# Mutating an antibody Fv against a marine CENP-V/GFA domain protein

Target, a CENP-V/GFA domain-containing protein from a marine metagenome: MEKSKKLKTDPHINLGSCLCGSVRFEISGAMSNIIFCHCTQCRKSTGNFVASVSVEKKYFNLIQDNKLKWYASSDEAERGFCSTCGSNLFWKPKQASYICVWAGSIDEPNDLKGEAHIFTAFAGNYYSIEDGLPQFEHDYPE

Starting Fv: VH: QVQLVQSGAEVKKPGSSVKVSCKASGGSFSKGLLMYSWVRQAPGQGLEWMGGILPFPGFANYAQKFQGRVTITADESTSTAYMELSSLRSEDTAVYYCARAEKFSALKVWGQGTTVTVSS VL: DIQMTQSPSSVSTSVGDRVTITCRASQDIYKELAWYQQKPGKAPKLLIYDATKLQSGVPSRFSGSGSGTDFTLTISTLQPEDFATYYCQQYLKYPWTFGGGTKVDIK

Folding the sequences together gives this model.
């Protein structure tokens, strides 16, 4: 196949950080649309449902990480946070090629848009979902 | 229209400390995650970033060269950022600027500078 | 730390000339670069941010270009008030660092 002459656009770089800036990262490739996760772990760890962006690990790079810590939230995944400011930033499954980045940590402007809500069976009683996006009581269907 | 007004010139002896103030007026002190940086300039030399603070919630970052000698603080009630440099040496003679920006942004607003002279 | 190298360190030039100042980062800083102008006895003034964007109130004869590691400030037609020292600065990560400066003097 011949083409590969820049048929893919120039790398679209998105930068991001925690609140205090001690964690700095780049995303050098495609970002998923936002999946809003209402699971209990997301609500307890972040203080509400989370806006999750999936990125292939090969496109994710830590620029500054000396205050980044990882909490093993299960045998299968860990959650990244800044030890200085407490910002919850990442969810990293051990057996997948992708990492999840919380959308609020990604610098603006960006082209992120919501796609769906998952684990709505565990949604907090203090809010309602009225944005018209698809809702799934469980994980995202295939 | 935000202005940053710094405290006046200081003459200090080696081994002492100096605390320079930077008062913000005409606008918000901490809304929008504003970072107040301290940048110094020795006579005839270039600009050197010393560190900065997000006044709310009080997070400071320091350049390694100054770690242990510099303390950067902020007082929300007076809209004032402070930089204290201890164990002064003659090479600390410089003009000390405060400047502010949003985090990871260019420094848009600068104070007038405070001359600190360290002499024996 | 990211080192910022400016060149030239000084230039003697005349009103009306085109002036080009370069800045090189020791690693990729994407577009996280600012240019400042400083006159003797005065605080620095922001000219260009995000490598190429002109700060409000800055004359259009100033322009910035580049990304990654190599950056340029250009003054298309030098005016009398442009004799000053110019600094680049990266804000990709802490510590923020400045170039050594470029003094633009009258010939």
């Amino acid at each position: 196949m011949e083409k590969s002459k820049k048929l893919k656009t120039d790398p679209h770089i998105n930068l991001g950080s925690c609140l205090c800036g001690s964690v700095r990262f780049e995303i050098s490739g495609a970002m998923s649309n936002i999946i809003f996760c209402h699971c209990t772990q997301c609500r307890k760890s972040t203080g509400n449902f989370v806006a999750s962006v999936s990125v292939e690990k090969k496109y994710f790079n830590l620029i500054q990480d000396n205050k980044l810590k990882w909490y093993a939230s299960s045998d299968e995944a860990e959650r990244g946070f800044c030890s200085t400011c407490g910002s919850n930033l990442f969810w990293k499954p051990k057996q997948a090629s992708y990492i999840c980045v919380w959308a609020g940590s990604i610098d603006e402007p960006n082209d992120l848009k919501g796609e769906a809500h998952i684990f709505t069976a565990f949604a907090g009683n203090y809010y309602s979902i009225e944005d018209g996006l698809p809702q799934f009581e469980h994980d995202y269907p295939e | 229209q935000v202005q940053l007004v710094q405290s006046g010139a200081e003459v200090k002896k080696p081994g002492s400390s100096v605390k320079v103030s930077c008062k913000a007026s005409g606008g918000s002190f901490s809304k929008g995650l504003l970072m107040y940086s301290w940048v110094r300039q020795a006579p005839g030399q270039g600009l050197e970033w010393m560190g900065g603070i997000l006044p709310f919630p009080g997070f400071a970052n320091y350049a390694q060269k100054f770690q242990g000698r510099v303390t950067i603080t902020a007082d929300e009630s007076t809209s004032t950022a402070y930089m204290e440099l201890s164990s002064l040496r003659s090479e600390d003679t410089a003009v000390y600027y405060c400047a502010r920006a949003e985090k990871f942004s260019a420094l848009k607003v600068w104070g007038q500078g405070t001359t600190v002279t360290v002499s024996s | 730390d990211i080192q910022m190298t400016q060149s030239p360190s000084s230039v003697s030039t005349s009103v009306g000339d085109r002036v080009t100042i370069t800045c090189r980062a020791s690693q990729d800083i994407y577009k996280e670069l600012a240019w400042y102008q400083q006159k003797p006895g005065k605080a620095p003034k922001l000219l260009i941010y995000d490598a190429t964007k002109l700060q409000s109130g800055v004359p259009s004869r100033f322009s910035g270009s580049g990304s990654g590691t190599d950056f340029t400030l250009t003054i298309s037609t030098l005016q009398p008030e442009d004799f000053a020292t110019y600094y680049c600065q990266q804000y990709l990560k802490y510590p923020w660092t400045f170039g050594g400066g470029t003094k633009v003097d009258i010939k």

The site combined strand residues such as L15, S17, R24, E26, I63 and Q64 with loop residues such as L19, C20, G21 and T84. Target residues carry no prefix here, while H: and L: mark the binder's heavy and light chains, each numbered sequentially. All structures and binding effects below were computed, not measured.

1. L:E32Y replaced a CDR-L1 glutamate that lay against L15 and formed a salt bridge with R24. It came out about level with the starting design in the prediction, so the start remained the current lead. The tyrosine kept the L15 contact and hydrogen-bonded to D107, which may have offset the lost salt bridge.

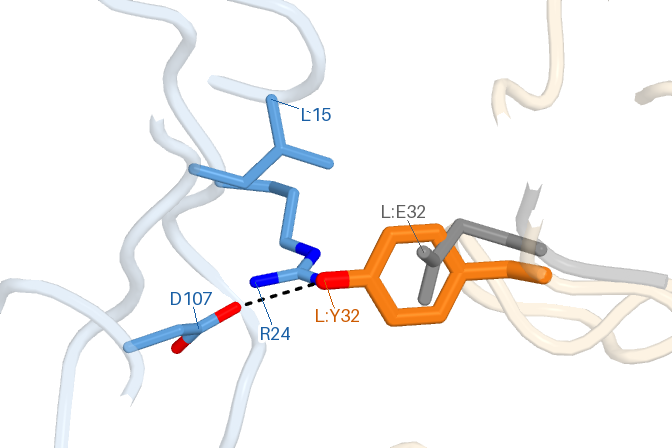
L:E32Y beside L15, R24 and D107, with the old side chain gray, the new one orange and target residues blue. Throughout, dashed lines are the polar contacts of just the one model drawn; some don't hold up in repeat predictions, and the text doesn't count them.

2. H:L54S changed a CDR-H2 leucine that only grazed L19 and C20. The variant underperformed badly in silico and could not be placed reliably on the target. Such light contacts do not explain the loss, though the leucine may have supported its own loop.

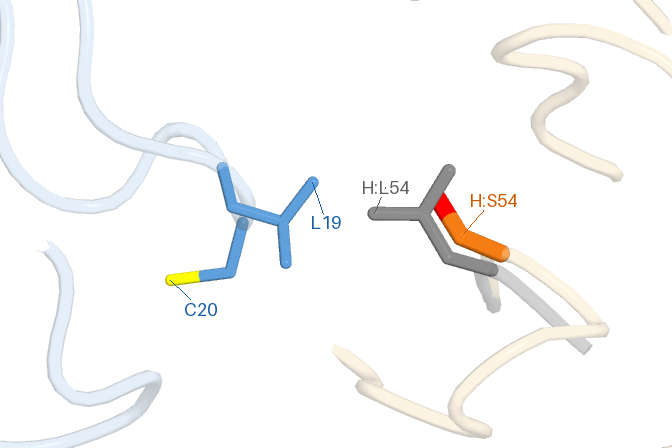
H:L54S beside L19 and C20.

3. L:L92G removed a CDR-L3 side chain that rested on I63, at a position whose backbone hydrogen-bonded to R24. The prediction put it far behind, with no dependable binding geometry. Glycine probably both sacrificed the packing and loosened that backbone.

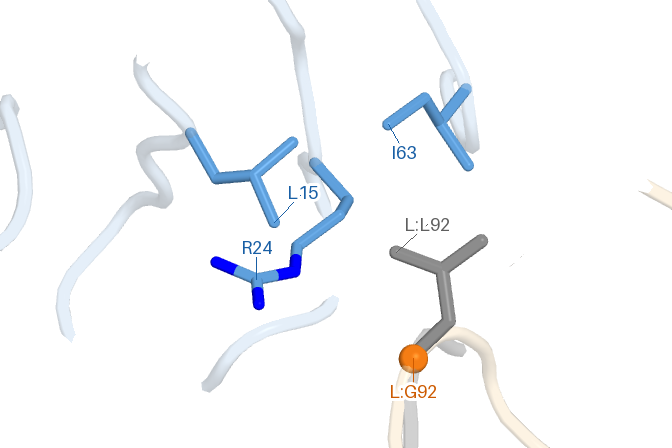
L:L92G overlaid on the earlier pose, with L15, R24 and I63.

4. L:Y94S shortened a CDR-L3 tyrosine that covered G21, hydrogen-bonded to the backbone of C20 and used its own backbone to bond to Q64. It fell far behind in the prediction. No trustworthy pose emerged, plausibly because serine's hydroxyl cannot reach as far and has no ring beneath it.

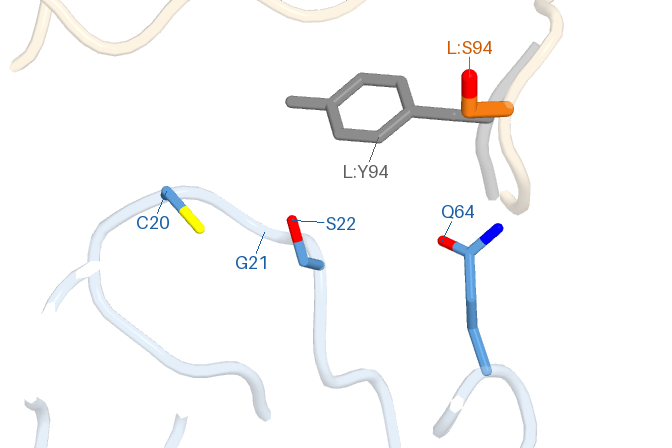
L:Y94S overlaid on the earlier pose, with C20, G21, S22 and Q64.

5. H:P57I exchanged a CDR-H2 proline that sat against L19. This design outperformed the start in silico and became the current lead. Isoleucine touched both L19 and C20, while H:K103 gained contact with C20 and H:F59 lost C85. Fuller nonpolar coverage of the target loop was the likely benefit.

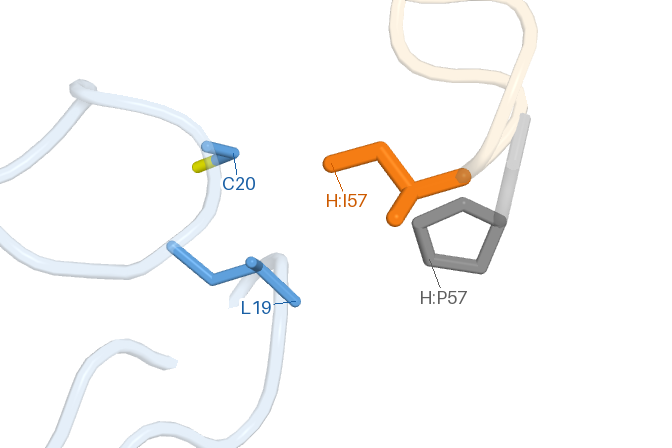
H:P57I beside L19 and C20.

6. H:F104L took away a CDR-H3 ring that lay on G21 and R24. The variant came out far behind the current lead in the prediction, and its placement was uncertain. Since leucine is also hydrophobic, the ring's size and flat face probably mattered.

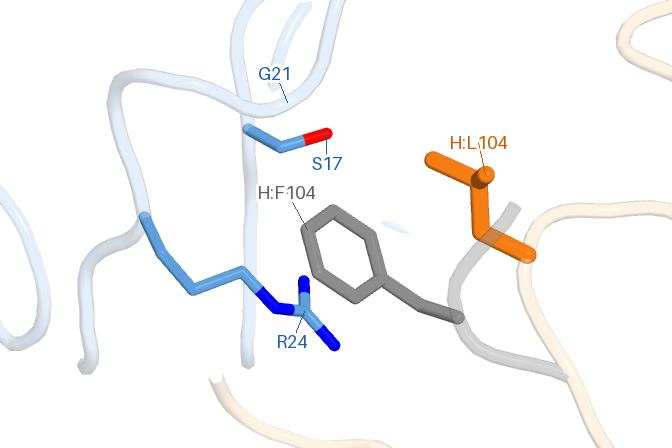
H:F104L overlaid on the earlier pose, with S17, G21 and R24.

7. H:F59L made the same swap in CDR-H2, where the phenylalanine contacted C20 and T84. In silico it underperformed by a wide margin. Leucine touched T84 and C85 but no longer C20, suggesting that the ring bridged the two target loops better.

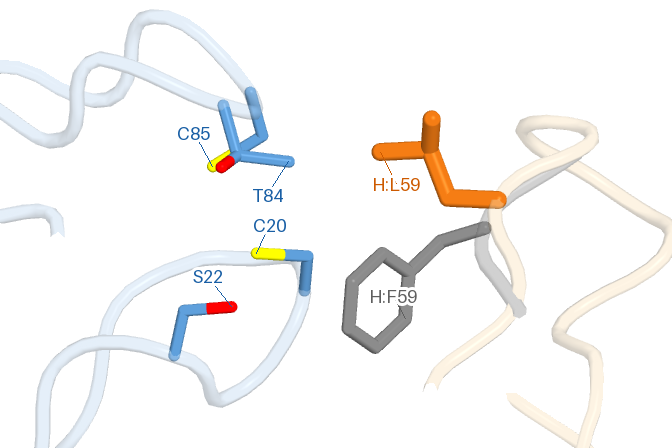
H:F59L among C20, S22, T84 and C85.

8. L:Y94L put leucine in place of the tyrosine that engaged C20, G21 and Q64. It landed far behind in the prediction, without a convincing pose. Hydrophobic bulk apparently could not substitute for a ring tipped with a hydrogen-bonding group.

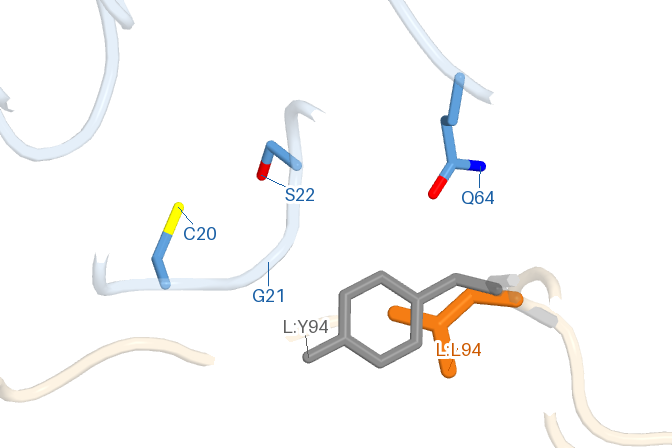
L:Y94L overlaid on the earlier pose, with C20, G21, S22 and Q64.

9. L:L92F enlarged the leucine that met I63 and bonded to R24 through its backbone. The design underperformed in silico. Both interactions persisted, so the contacts offer no clear explanation, although leucine may simply have fitted better than either glycine or a rigid ring.

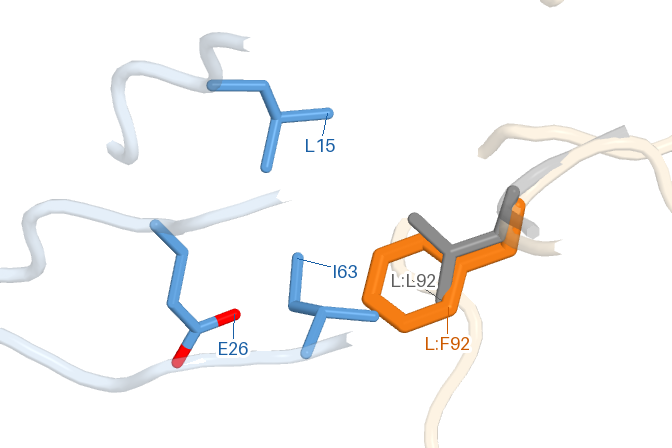
L:L92F near L15, E26 and I63.

10. H:F59W and L:K93S were made together, changing the ring on C20 and T84 and a CDR-L3 lysine lying along I63 and Q64. The pair came out far behind in the prediction and gave no reliable complex. Tryptophan may have been too large, or serine too small, but the trial could not separate them.

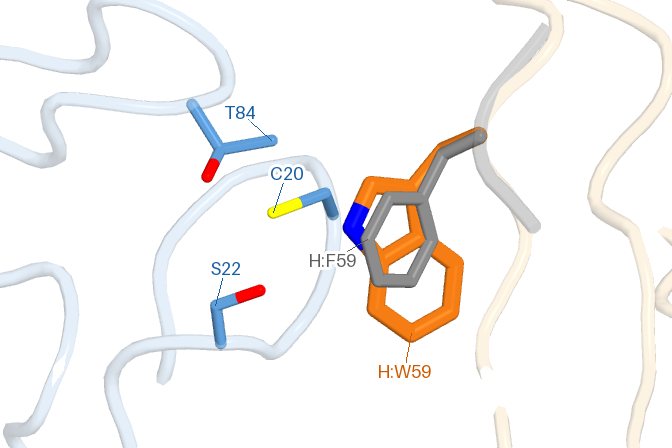
H:F59W overlaid on the earlier pose, with C20, S22 and T84.

11. L:Y94K substituted lysine for the tyrosine over G21 and the C20 backbone. It underperformed heavily in silico, leaving the pose unresolved. Lysine can donate hydrogen bonds, but its flexible, charged chain was probably a poor stand-in for the ring.

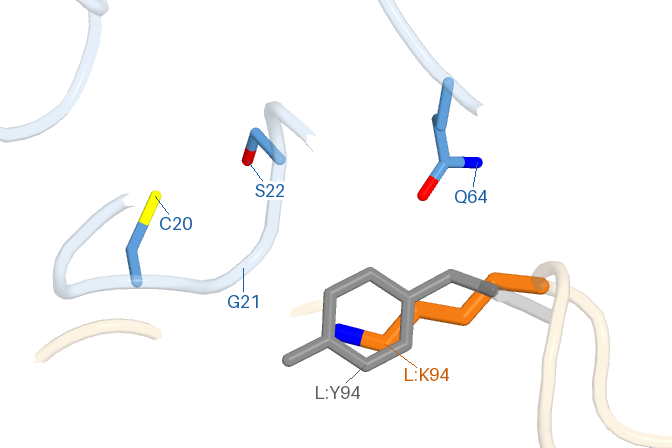
L:Y94K overlaid on the earlier pose, with C20, G21, S22 and Q64.

12. H:F104D and L:Y30I removed two rings, the first on G21 and R24, the second in CDR-L1 against I13, L15 and E26, with a hydrogen bond to E26. The prediction placed the variant far behind, with no settled pose. Any attraction between aspartate and R24 apparently failed to compensate, and the separate cost of L:Y30I remained unknown.

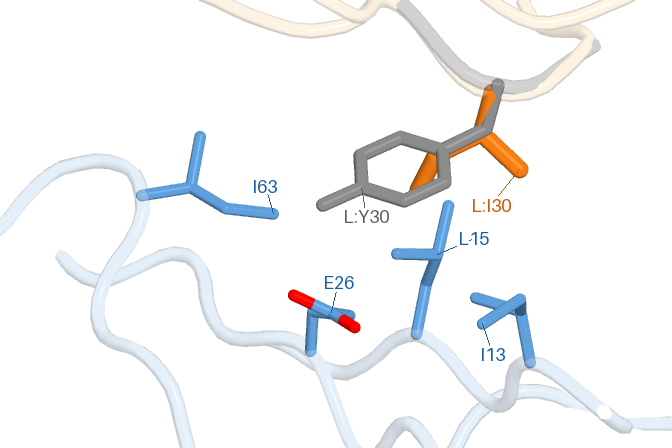
L:Y30I overlaid on the earlier pose, with I13, L15, E26 and I63.

13. H:K103L replaced a CDR-H3 lysine that hydrogen-bonded to S17 and leaned on L19 and C20. It came out ahead in the prediction and joined H:P57I in the current lead. Leucine only brushed L19, C20 and G21, so contacts do not account for the gain. Perhaps it avoided the cost of partly burying a charge beside a nonpolar loop.

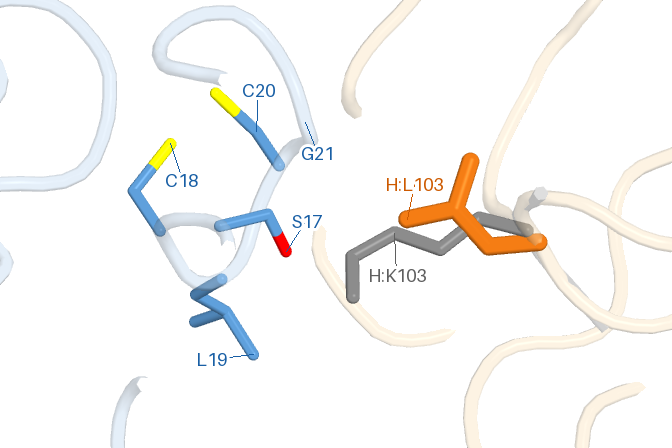
H:K103L alongside S17, C18, L19, C20 and G21.

14. H:L103S then trimmed that leucine, with its light touch on L19, C20 and G21. The result underperformed the current lead in silico. Serine made no consistent target contact, which suggests that nonpolar bulk helped here beyond the removal of charge.

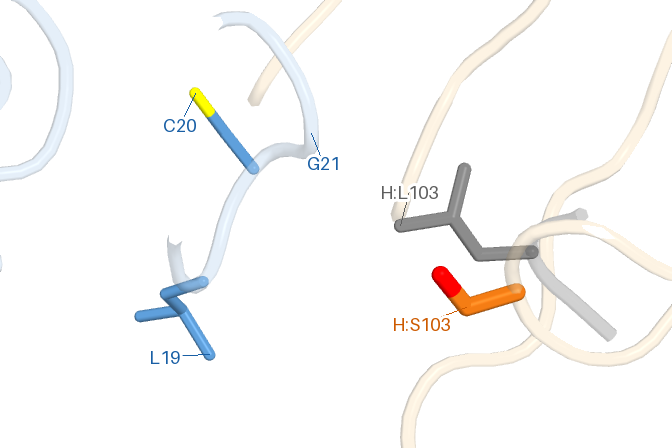
H:L103S near L19, C20 and G21.

15. L:Y94N put an amide where tyrosine contacted G21 and Q64 and hydrogen-bonded to C20 and Q64. This mutation finished far behind in the prediction and yielded no credible placement. Asparagine was probably too short to cover G21 while reaching the C20 backbone.

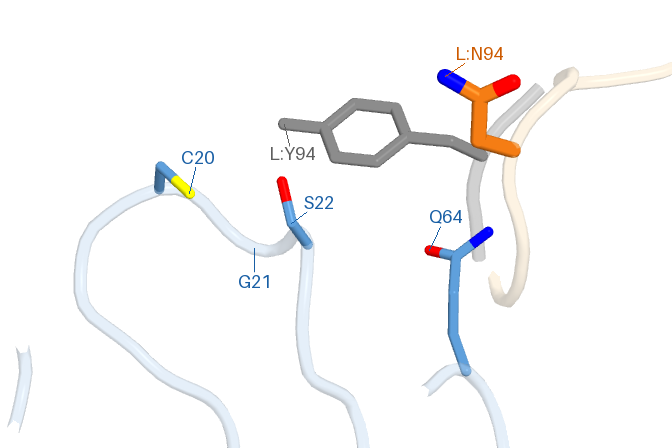
L:Y94N overlaid on the earlier pose, with C20, G21, S22 and Q64.

16. L:E32Y and L:K93I changed the glutamate, which by then touched only L15, and the lysine on I63 and Q64. Together they outperformed the current lead in silico, and both were kept. L:Y32 retained L15 and hydrogen-bonded to R24, L:I93 packed against R24 and Q64, and L:Y94 gained contact with S22. A snugger fit around R24 may explain the gain. Neither mutation can take sole credit, since L:E32Y had been neutral in a different background and L:K93I was never tried alone.

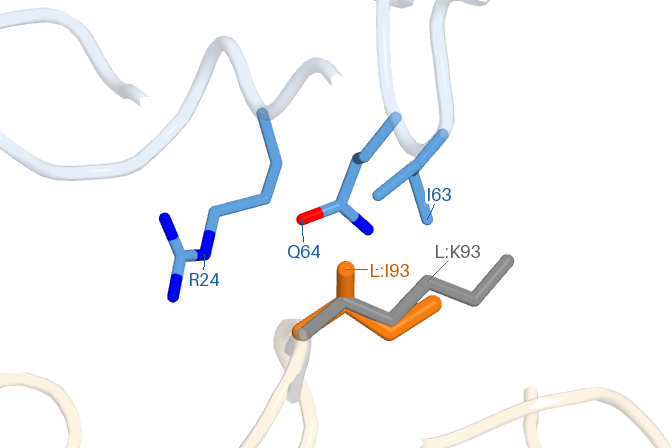
L:K93I among R24, I63 and Q64.

17. H:L103Y and L:Y94P altered the leucine skimming L19, C20 and G21 and the tyrosine engaging C20, G21, S22 and Q64. The combination fell far behind in the prediction, with no reliable pose. Proline lacks the aromatic ring, the hydroxyl and a backbone NH, making it a plausible cause, but H:L103Y may also have contributed.

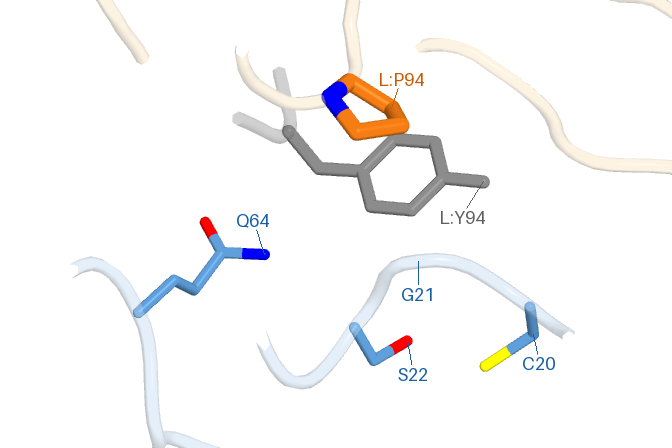
L:Y94P near C20, G21, S22 and Q64.

The best design came from trial 16 and carried H:P57I, H:K103L, L:E32Y and L:K93I. It came out far ahead of the start in the prediction, with a confidently modelled interface.

Final Fv: VH: QVQLVQSGAEVKKPGSSVKVSCKASGGSFSKGLLMYSWVRQAPGQGLEWMGGILPFIGFANYAQKFQGRVTITADESTSTAYMELSSLRSEDTAVYYCARAELFSALKVWGQGTTVTVSS VL: DIQMTQSPSSVSTSVGDRVTITCRASQDIYKYLAWYQQKPGKAPKLLIYDATKLQSGVPSRFSGSGSGTDFTLTISTLQPEDFATYYCQQYLIYPWTFGGGTKVDIK

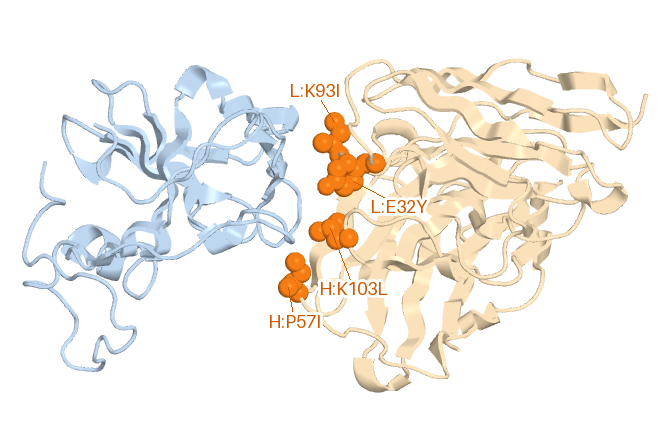
The whole final complex, with the target pale blue, the binder pale orange and side chains that differ from the start as orange spheres.

For this target, the predictions favored three aromatic anchors: tyrosine at L:94 to cover G21 and bond to the C20 backbone, phenylalanine at H:104 against S17, G21 and R24, and phenylalanine at H:59 across C20 and T84. Around L19 and C20 they favored aliphatic side chains, namely H:L54, H:I57 and H:L103, alongside the unvaried H:L33.

On the strands, the preferred arrangement had L:L92 on I63 with its backbone bonded to R24, and L:Y32 and L:I93 together around that arginine. L:Y30 covered I13, L15, E26 and I63, though it was never changed alone. The predictions argued against trading the anchor rings for aliphatic or polar side chains, shrinking H:L54 or H:L103 to serine, and replacing L:L92 with glycine or phenylalanine.